Engineer: The surface this nanobody covers is a mostly helical face of the bacterial addiction module toxin RelE, where acidic side chains lie beside hydrophobic ones.

The target sequence is MKVIVRAKAKDDIDDLFAWIAKDNSTVAIKMVVNVHAHINRLETDGLAHMGHAGTVAGTLELVVYPYIIVYKVYERREIVIISVVHGARNR

The starting nanobody is EVQLVESGGGTVQPGGSLRLSCEVSGTIFSEHIYGWDRQAPGKQRELVATITRSGRTFYADSVKGRFAISRDKDKNTVYLEMNNLKPEDTAVYYCDVFRFPSRYRSDFRSWGQGTQVTVSS

Folding the sequences together gives this model.
Amino acid sequence: MKVIVRAKAKDDIDDLFAWIAKDNSTVAIKMVVNVHAHINRLETDGLAHMGHAGTVAGTLELVVYPYIIVYKVYERREIVIISVVHGARNR
Amino acid sequence: EVQLVESGGGTVQPGGSLRLSCEVSGTIFSEHIYGWDRQAPGKQRELVATITRSGRTFYADSVKGRFAISRDKDKNTVYLEMNNLKPEDTAVYYCDVFRFPSRYRSDFRSWGQGTQVTVSS
Repeated sequence: MKVIVRAKAKDDIDDLFAWIAKDNSTVAIKMVVNVHAHINRLETDGLAHMGHAGTVAGTLELVVYPYIIVYKVYERREIVIISVVHGARNR
Repeated sequence: EVQLVESGGGTVQPGGSLRLSCEVSGTIFSEHIYGWDRQAPGKQRELVATITRSGRTFYADSVKGRFAISRDKDKNTVYLEMNNLKPEDTAVYYCDVFRFPSRYRSDFRSWGQGTQVTVSS
């Protein structure tokens, strides 16, 4: 599977890093590493659908508490990371 | 390899202002998050200002409204404007780069040698 991170999702990850880092940079680094680790697991065959159905039709959501990775699986083995949102803010 | 060189520190009186500069080399400047952290003697390092790849800025509560981070891609330089300085701002200030992951990179953070800021009467 090929994973593509959209510019919006990159910006979301930067923003969550910077938001947490104003209080604790160690926690911020760990969170970003964890988000990327979950995104990377989607590349493994058989794991692309491990997220649950998203609120937007055709999307999947993978929870990395308290954040949610919103993504879509396309034909020809592509995964697009659409956004990364805080679960409490965008429900 | 990424290099960061801080400058602009010095001694000022309370209420004074300073501008710190950080020249960045050995990398594509616009691909990274930059920040300023500081460390006073016997204290933990703290990240006081951050600028994201898209230019959004974030601040620790202790400096919000007094400090401003910015960058100039034409000069490969990150700045910290410090206003209304207080004795508790006395520290060594470090410029940080955060090179957030691709699958090809294992190191996430680098910083320079630092520049001293002293706020005293």

Analyst: Every structure and binding effect here is computed by a predictive model, and none is measured. Numbering is sequential along each chain, with no antibody scheme. At the start, the binder's CDR2 loop meets target Asp14, Asp15, Ala18 and Trp19, while CDR3 reaches from target Phe17 across Val32 and His36 to Glu43.

Engineer: Each trial is compared with the parent, the best design so far. Does the first substitution, E31L in CDR1, make a stronger binder, a weaker one, or no change?

Analyst: Essentially no predicted change, so the parent stays. Neither glutamate nor leucine holds a steady contact with the target here. Elsewhere, binder Arg109 gains a hydrogen bond to target Ser25, while binder Arg103 loses its salt bridge to target Glu43.

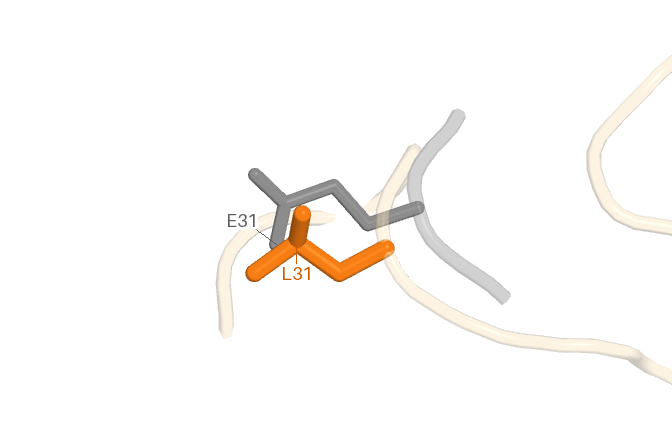
E31L, with the old side chain gray and the new one orange; target residues, blue in close-ups, are too distant to appear here. Throughout, dashed lines are the polar contacts of just the one model drawn; the text follows the consensus of the predictions, so the two can differ.

Engineer: What is the net effect of S54K in CDR2?

Analyst: No net effect on predicted binding, and it is not kept. Binder Ser54 only grazes target Asp11, whereas lysine packs against it and forms a salt bridge. The attraction may just repay the cost of shedding water and restraining a flexible side chain.

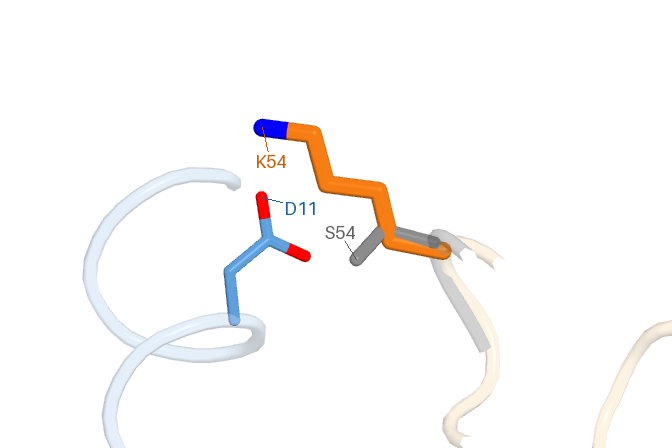
S54K beside target Asp11.

Engineer: Is F58W, also in CDR2, likely to harm binding?

Analyst: Yes, the predicted harm is large. Binder Phe58 rests against target Ala18 and Trp19, but with tryptophan the nanobody cannot be placed reliably on the target. The larger double ring probably does not fit where the phenyl ring sits.

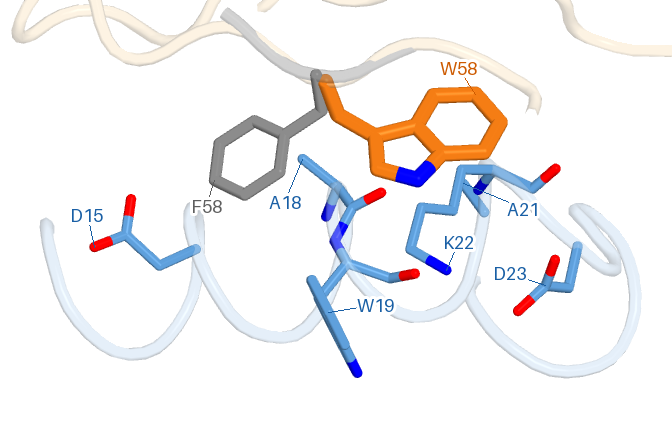
F58W overlaid on the parent's pose, near target Asp15, Ala18, Trp19 and Lys22.

Engineer: How would you class T52R in the same loop: stronger, weaker or unchanged?

Analyst: Much weaker, by prediction. Binder Thr52 packs against target Asp14, and the arginine variant has no dependable bound arrangement. A positive charge looks attractive beside an aspartate, but there may be no room for so long a side chain.

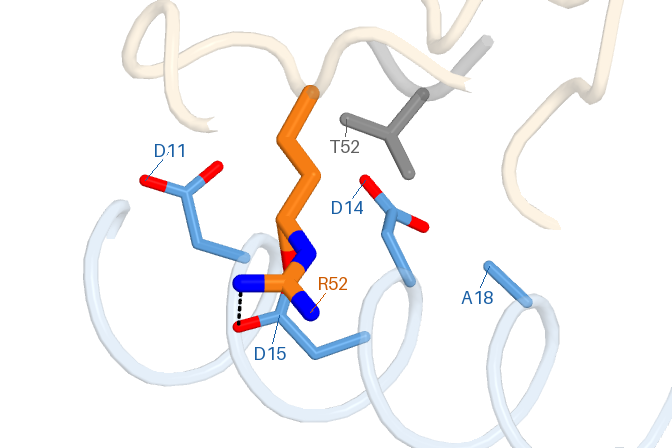
T52R with target Asp11, Asp14, Asp15 and Ala18.

Engineer: What does F100G in CDR3 do to binding overall?

Analyst: The model shows little net effect, so the parent stands. Binder Phe100 lies against target Phe17 and Val32, while glycine makes no lasting contact. The contacts do not explain why that loss is tolerated, though the result suggests the ring contributes little on balance.

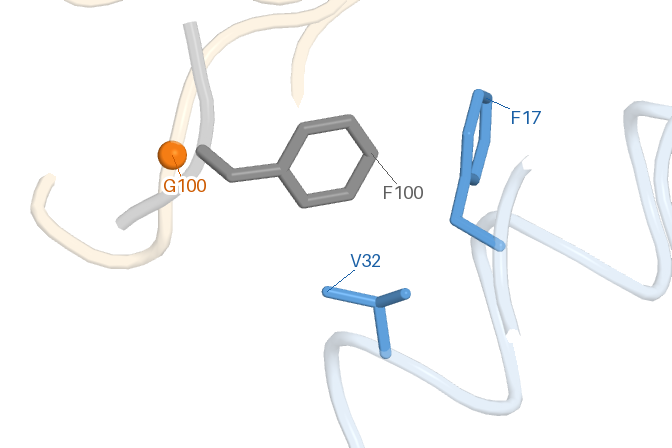
F100G next to target Phe17 and Val32.

Engineer: Would T52Y be expected to hurt?

Analyst: Yes, a severe loss is expected. Binder Thr52's packing against target Asp14 gives way to a complex with no convincing pose. A neutral aromatic fares like the charged arginine, which points to bulk as the shared problem.

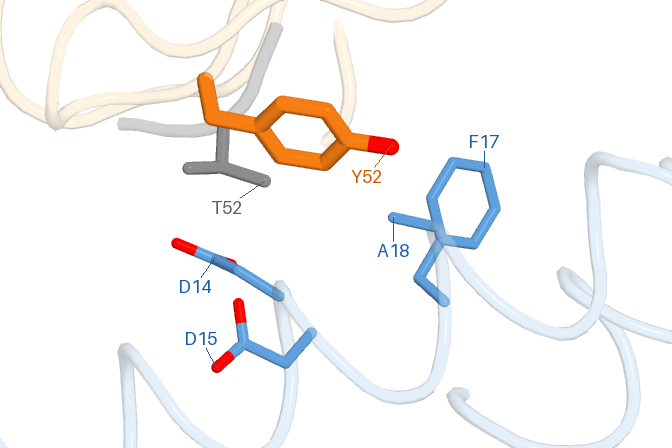
T52Y with target Asp14, Asp15, Phe17 and Ala18.

Engineer: Stronger, weaker or no change for I33L in CDR1?

Analyst: A stronger predicted binder, and it becomes the parent. Leucine touches target Asp14 and Phe17 just as isoleucine does. Elsewhere, binder Phe100 gains packing with target His36, and binder Arg109 a hydrogen bond to target Ser25. Moving the side chain's branch outward may let the loops settle more comfortably.

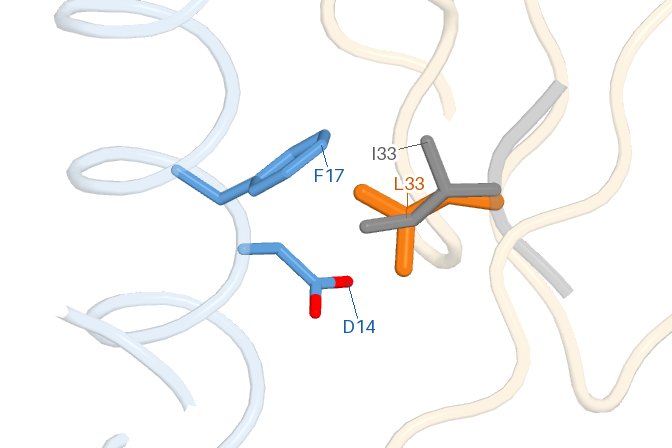
I33L against target Asp14 and Phe17.

Engineer: What is the net result of F98S with F108Y, both in CDR3?

Analyst: A net loss in predicted binding, so neither is kept. In the parent, binder Phe98 packs against target Phe17 and binder Phe108 against target Ile29. Serine and tyrosine only brush those partners, and binder Phe58 loses target Trp19. Reduced hydrophobic packing is a plausible cause, but the two substitutions cannot be separated.

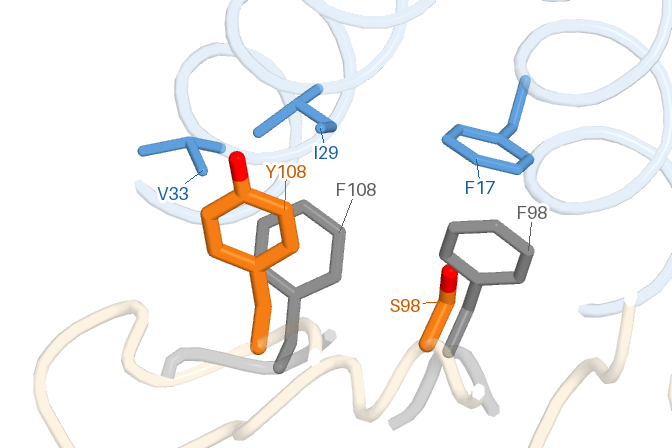
F98S and F108Y with target Phe17, Ile29 and Val33.

Engineer: Is F98H together with R109K likely to be harmful?

Analyst: Yes, very harmful in the prediction. Histidine still meets target Phe17, but is more polar than phenylalanine. Lysine lacks binder Arg109's hydrogen bond to target Ser25 and scarcely reaches target Ile29. Binder Phe58 also loses target Asp15, and binder Phe108 loses Ile29. Either substitution, or both, could be responsible.

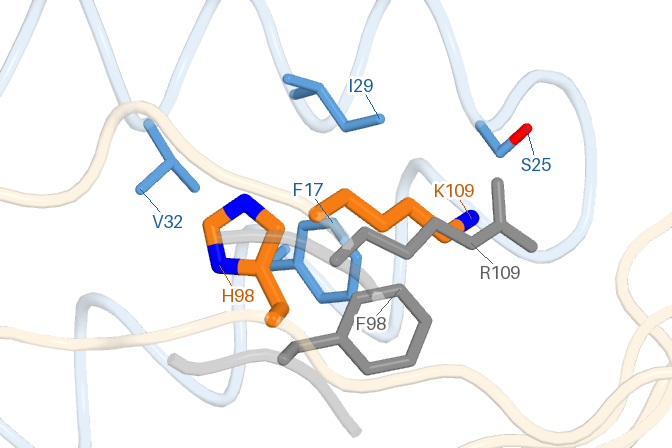
F98H and R109K with target Phe17, Ser25, Ile29 and Val32.

Engineer: Where does F108I fall: stronger, weaker or unchanged?

Analyst: Stronger, as modelled, and it joins I33L in the parent. Isoleucine keeps the contact with target Ile29, while binder Arg109 now packs there too and binder Pro101 meets target His36. A smaller side chain that is still hydrophobic may let CDR3 lie closer to the helix.

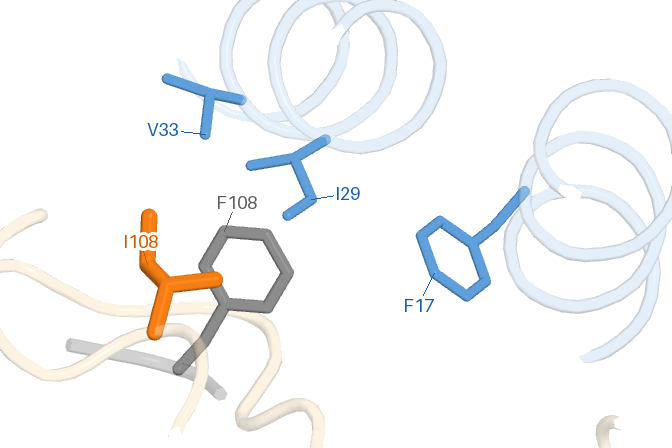
F108I near target Phe17, Ile29 and Val33.

Engineer: Does E31D bring a net gain or loss?

Analyst: Neither is predicted, and the parent keeps Glu31. The shorter acid also has no steady target contact. With leucine equally neutral, this binder position seems to matter little.

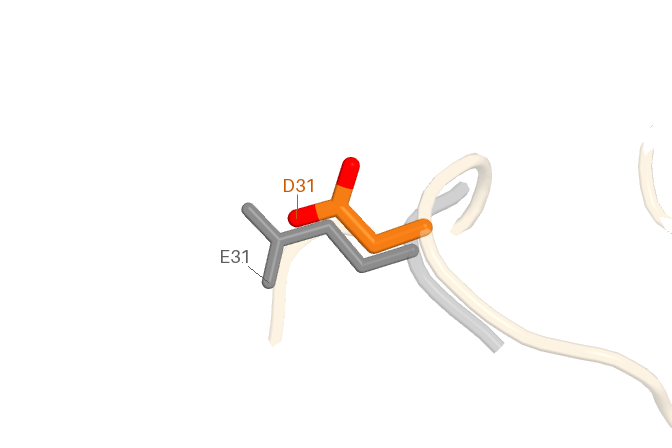
E31D, with no target residue near enough to draw.

Engineer: Is T52R likely to be harmful on this newer parent?

Analyst: Yes, again with a large predicted loss. Binder Thr52 still sits against target Asp14, and arginine again leaves the nanobody's placement uncertain. The substitutions at binder positions 33 and 108 apparently create no extra room here.

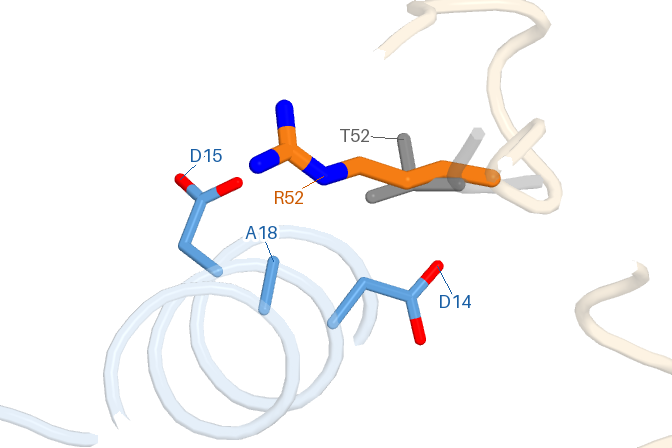
T52R beside target Asp14, Asp15 and Ala18.

Engineer: How would you sort R53L in CDR2 combined with I108V in CDR3?

Analyst: As a far weaker predicted binder. In the parent, Arg53 makes a salt bridge and a backbone hydrogen bond with target Asp14, and binder Ile108 contacts target Ile29. The variant has no trustworthy pose. Leucine removes a charge and valine shortens a hydrophobic side chain, but this trial cannot apportion the damage.

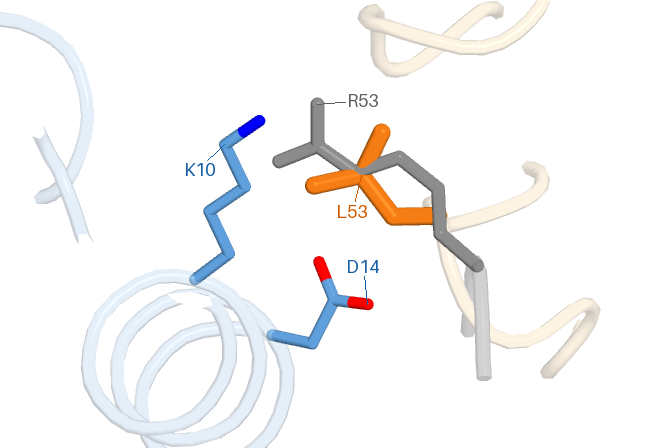
R53L near target Lys10 and Asp14.

Engineer: What is the net effect of F100L plus P101E in CDR3?

Analyst: A net gain in computed binding, and both carry forward. Binder Leu100 keeps the packing with target Phe17 and Val32 and adds a backbone hydrogen bond to target His36. Binder Glu101 gives up proline's contact with His36 and finds no steady partner. Meanwhile, binder Arg103 gains packing with target His36 and Ile39 and a backbone hydrogen bond to target Asn40. Removing a rigid proline or a bulky ring may let the loop reshape, though neither substitution can be credited alone.

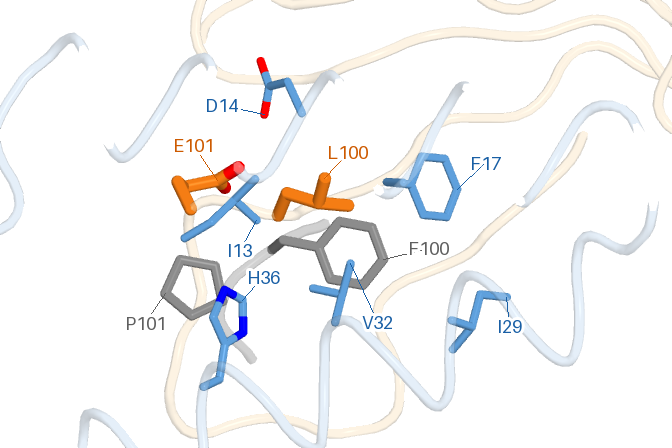
F100L and P101E with target residues including Phe17, Val32 and His36.

Engineer: Is R53V alone likely to damage binding?

Analyst: Yes, the predicted damage is large. Binder Arg53 grips target Asp14 through packing, a salt bridge and a backbone hydrogen bond, while valine hardly reaches it. Binder Thr50, Arg56 and Arg103 also lose packing with target Ala18, Asp15 and His36, respectively. This isolates position 53 and suggests that its long, positive side chain helps seat the whole interface.

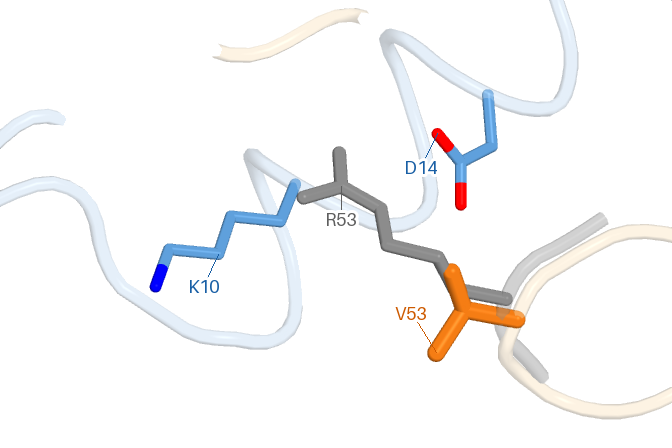
R53V near target Lys10 and Asp14.

Engineer: Is the binder stronger, weaker or unchanged with R103G and S106I in CDR3?

Analyst: It is predicted to be much weaker. Binder Arg103 lies along target Val3, His36 and Ile39, hydrogen bonds to Asn40 and pairs with Glu43, and glycine keeps none of this. Binder position 106 trades target Val33 for Ile29 and Val32. Further off, binder Leu33, Leu47 and Arg53 lose packing with target Phe17, Ser25 and Asp14, respectively. Losing the arginine seems the likelier cause, but isoleucine could also displace the loop.

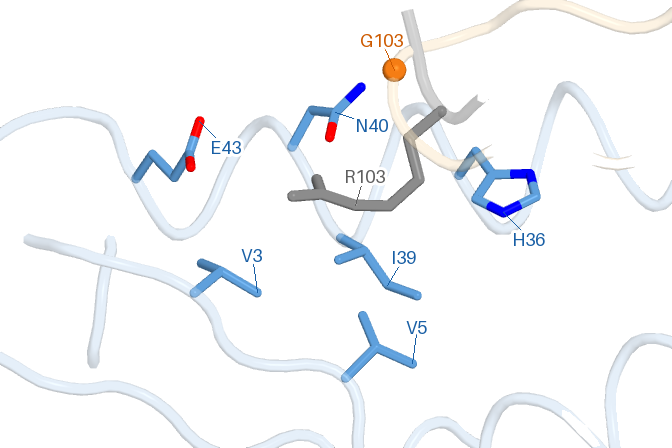
R103G with target Val3, Val5, His36, Ile39, Asn40 and Glu43.

Engineer: What do R53D and R109L do on balance?

Analyst: They give a large net loss in predicted binding. The parent ties Arg53 to target Asp14 and Arg109 to target Ser25 and Ile29, whereas the variant cannot be positioned with confidence. Aspartate would face a like charge at Asp14, and leucine's side chain cannot hydrogen bond to Ser25, so both may contribute.

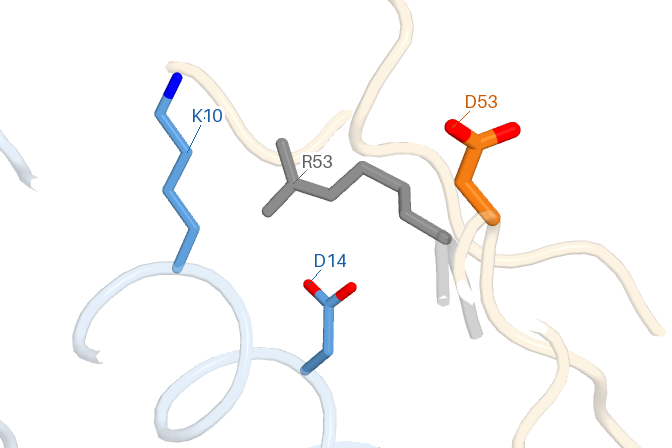
R53D overlaid on the parent's pose, beside target Lys10 and Asp14.

Engineer: Is R103W with I108N likely to be harmful?

Analyst: Yes, binding is predicted to weaken. Tryptophan packs against target His36, Ala37 and Asn40, but lacks arginine's hydrogen bonds to Asn40 and salt bridge to Glu43. Asparagine still touches target Ile29, putting a polar group on a hydrophobic partner. Binder Leu47 also loses target Ser25, and binder Tyr104 its hydrogen bond to Glu43. Either substitution could account for the decline.

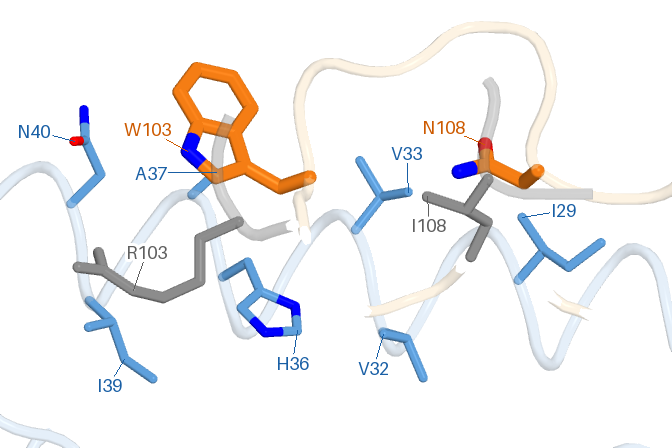
R103W and I108N with target residues including Ile29, His36, Ala37 and Asn40.

Engineer: Which design comes out best overall?

Analyst: The one carrying I33L, F100L, P101E and F108I. It is predicted to bind far better than the start, with a confidently modelled interface.

Its sequence is EVQLVESGGGTVQPGGSLRLSCEVSGTIFSEHLYGWDRQAPGKQRELVATITRSGRTFYADSVKGRFAISRDKDKNTVYLEMNNLKPEDTAVYYCDVFRLESRYRSDIRSWGQGTQVTVSS

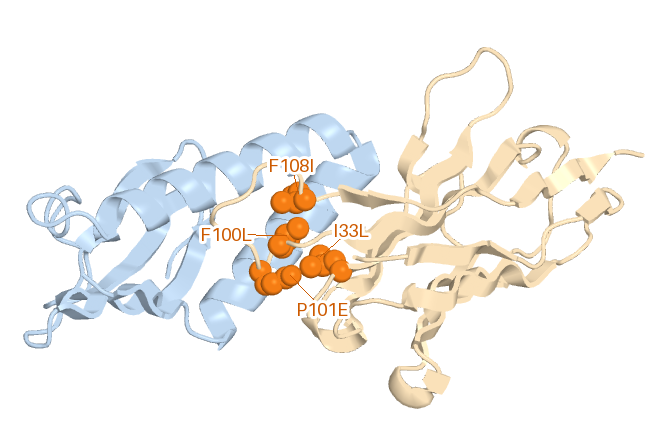
The final complex, with the target pale blue, the binder pale orange and side chains that differ from the start as orange spheres.

Engineer: So what does this target want from a binder?

Analyst: At the acidic patch, the predictions favor binder Arg53 on target Asp14, with a compact Thr52 beside it and Phe58 over target Ala18 and Trp19. Binder Arg56 pairs with target Asp15, though no trial tests it.

Around target Phe17, Ile29 and Val32, they favor medium-sized hydrophobic side chains: binder Leu33 and Ile108, and Leu100 in company with Glu101. They also support keeping binder Phe98 on target Phe17, Arg103 toward target Asn40 and Glu43, and Arg109 at target Ser25, although that evidence comes only from paired substitutions.

The predictions argue against bulk at binder position 52, tryptophan at 58, loss of the arginine at 53 and, less certainly, polar replacements at 98 and 108. An extra salt bridge from position 54 offers little, so they favor refining hydrophobic fit while preserving the charged anchors.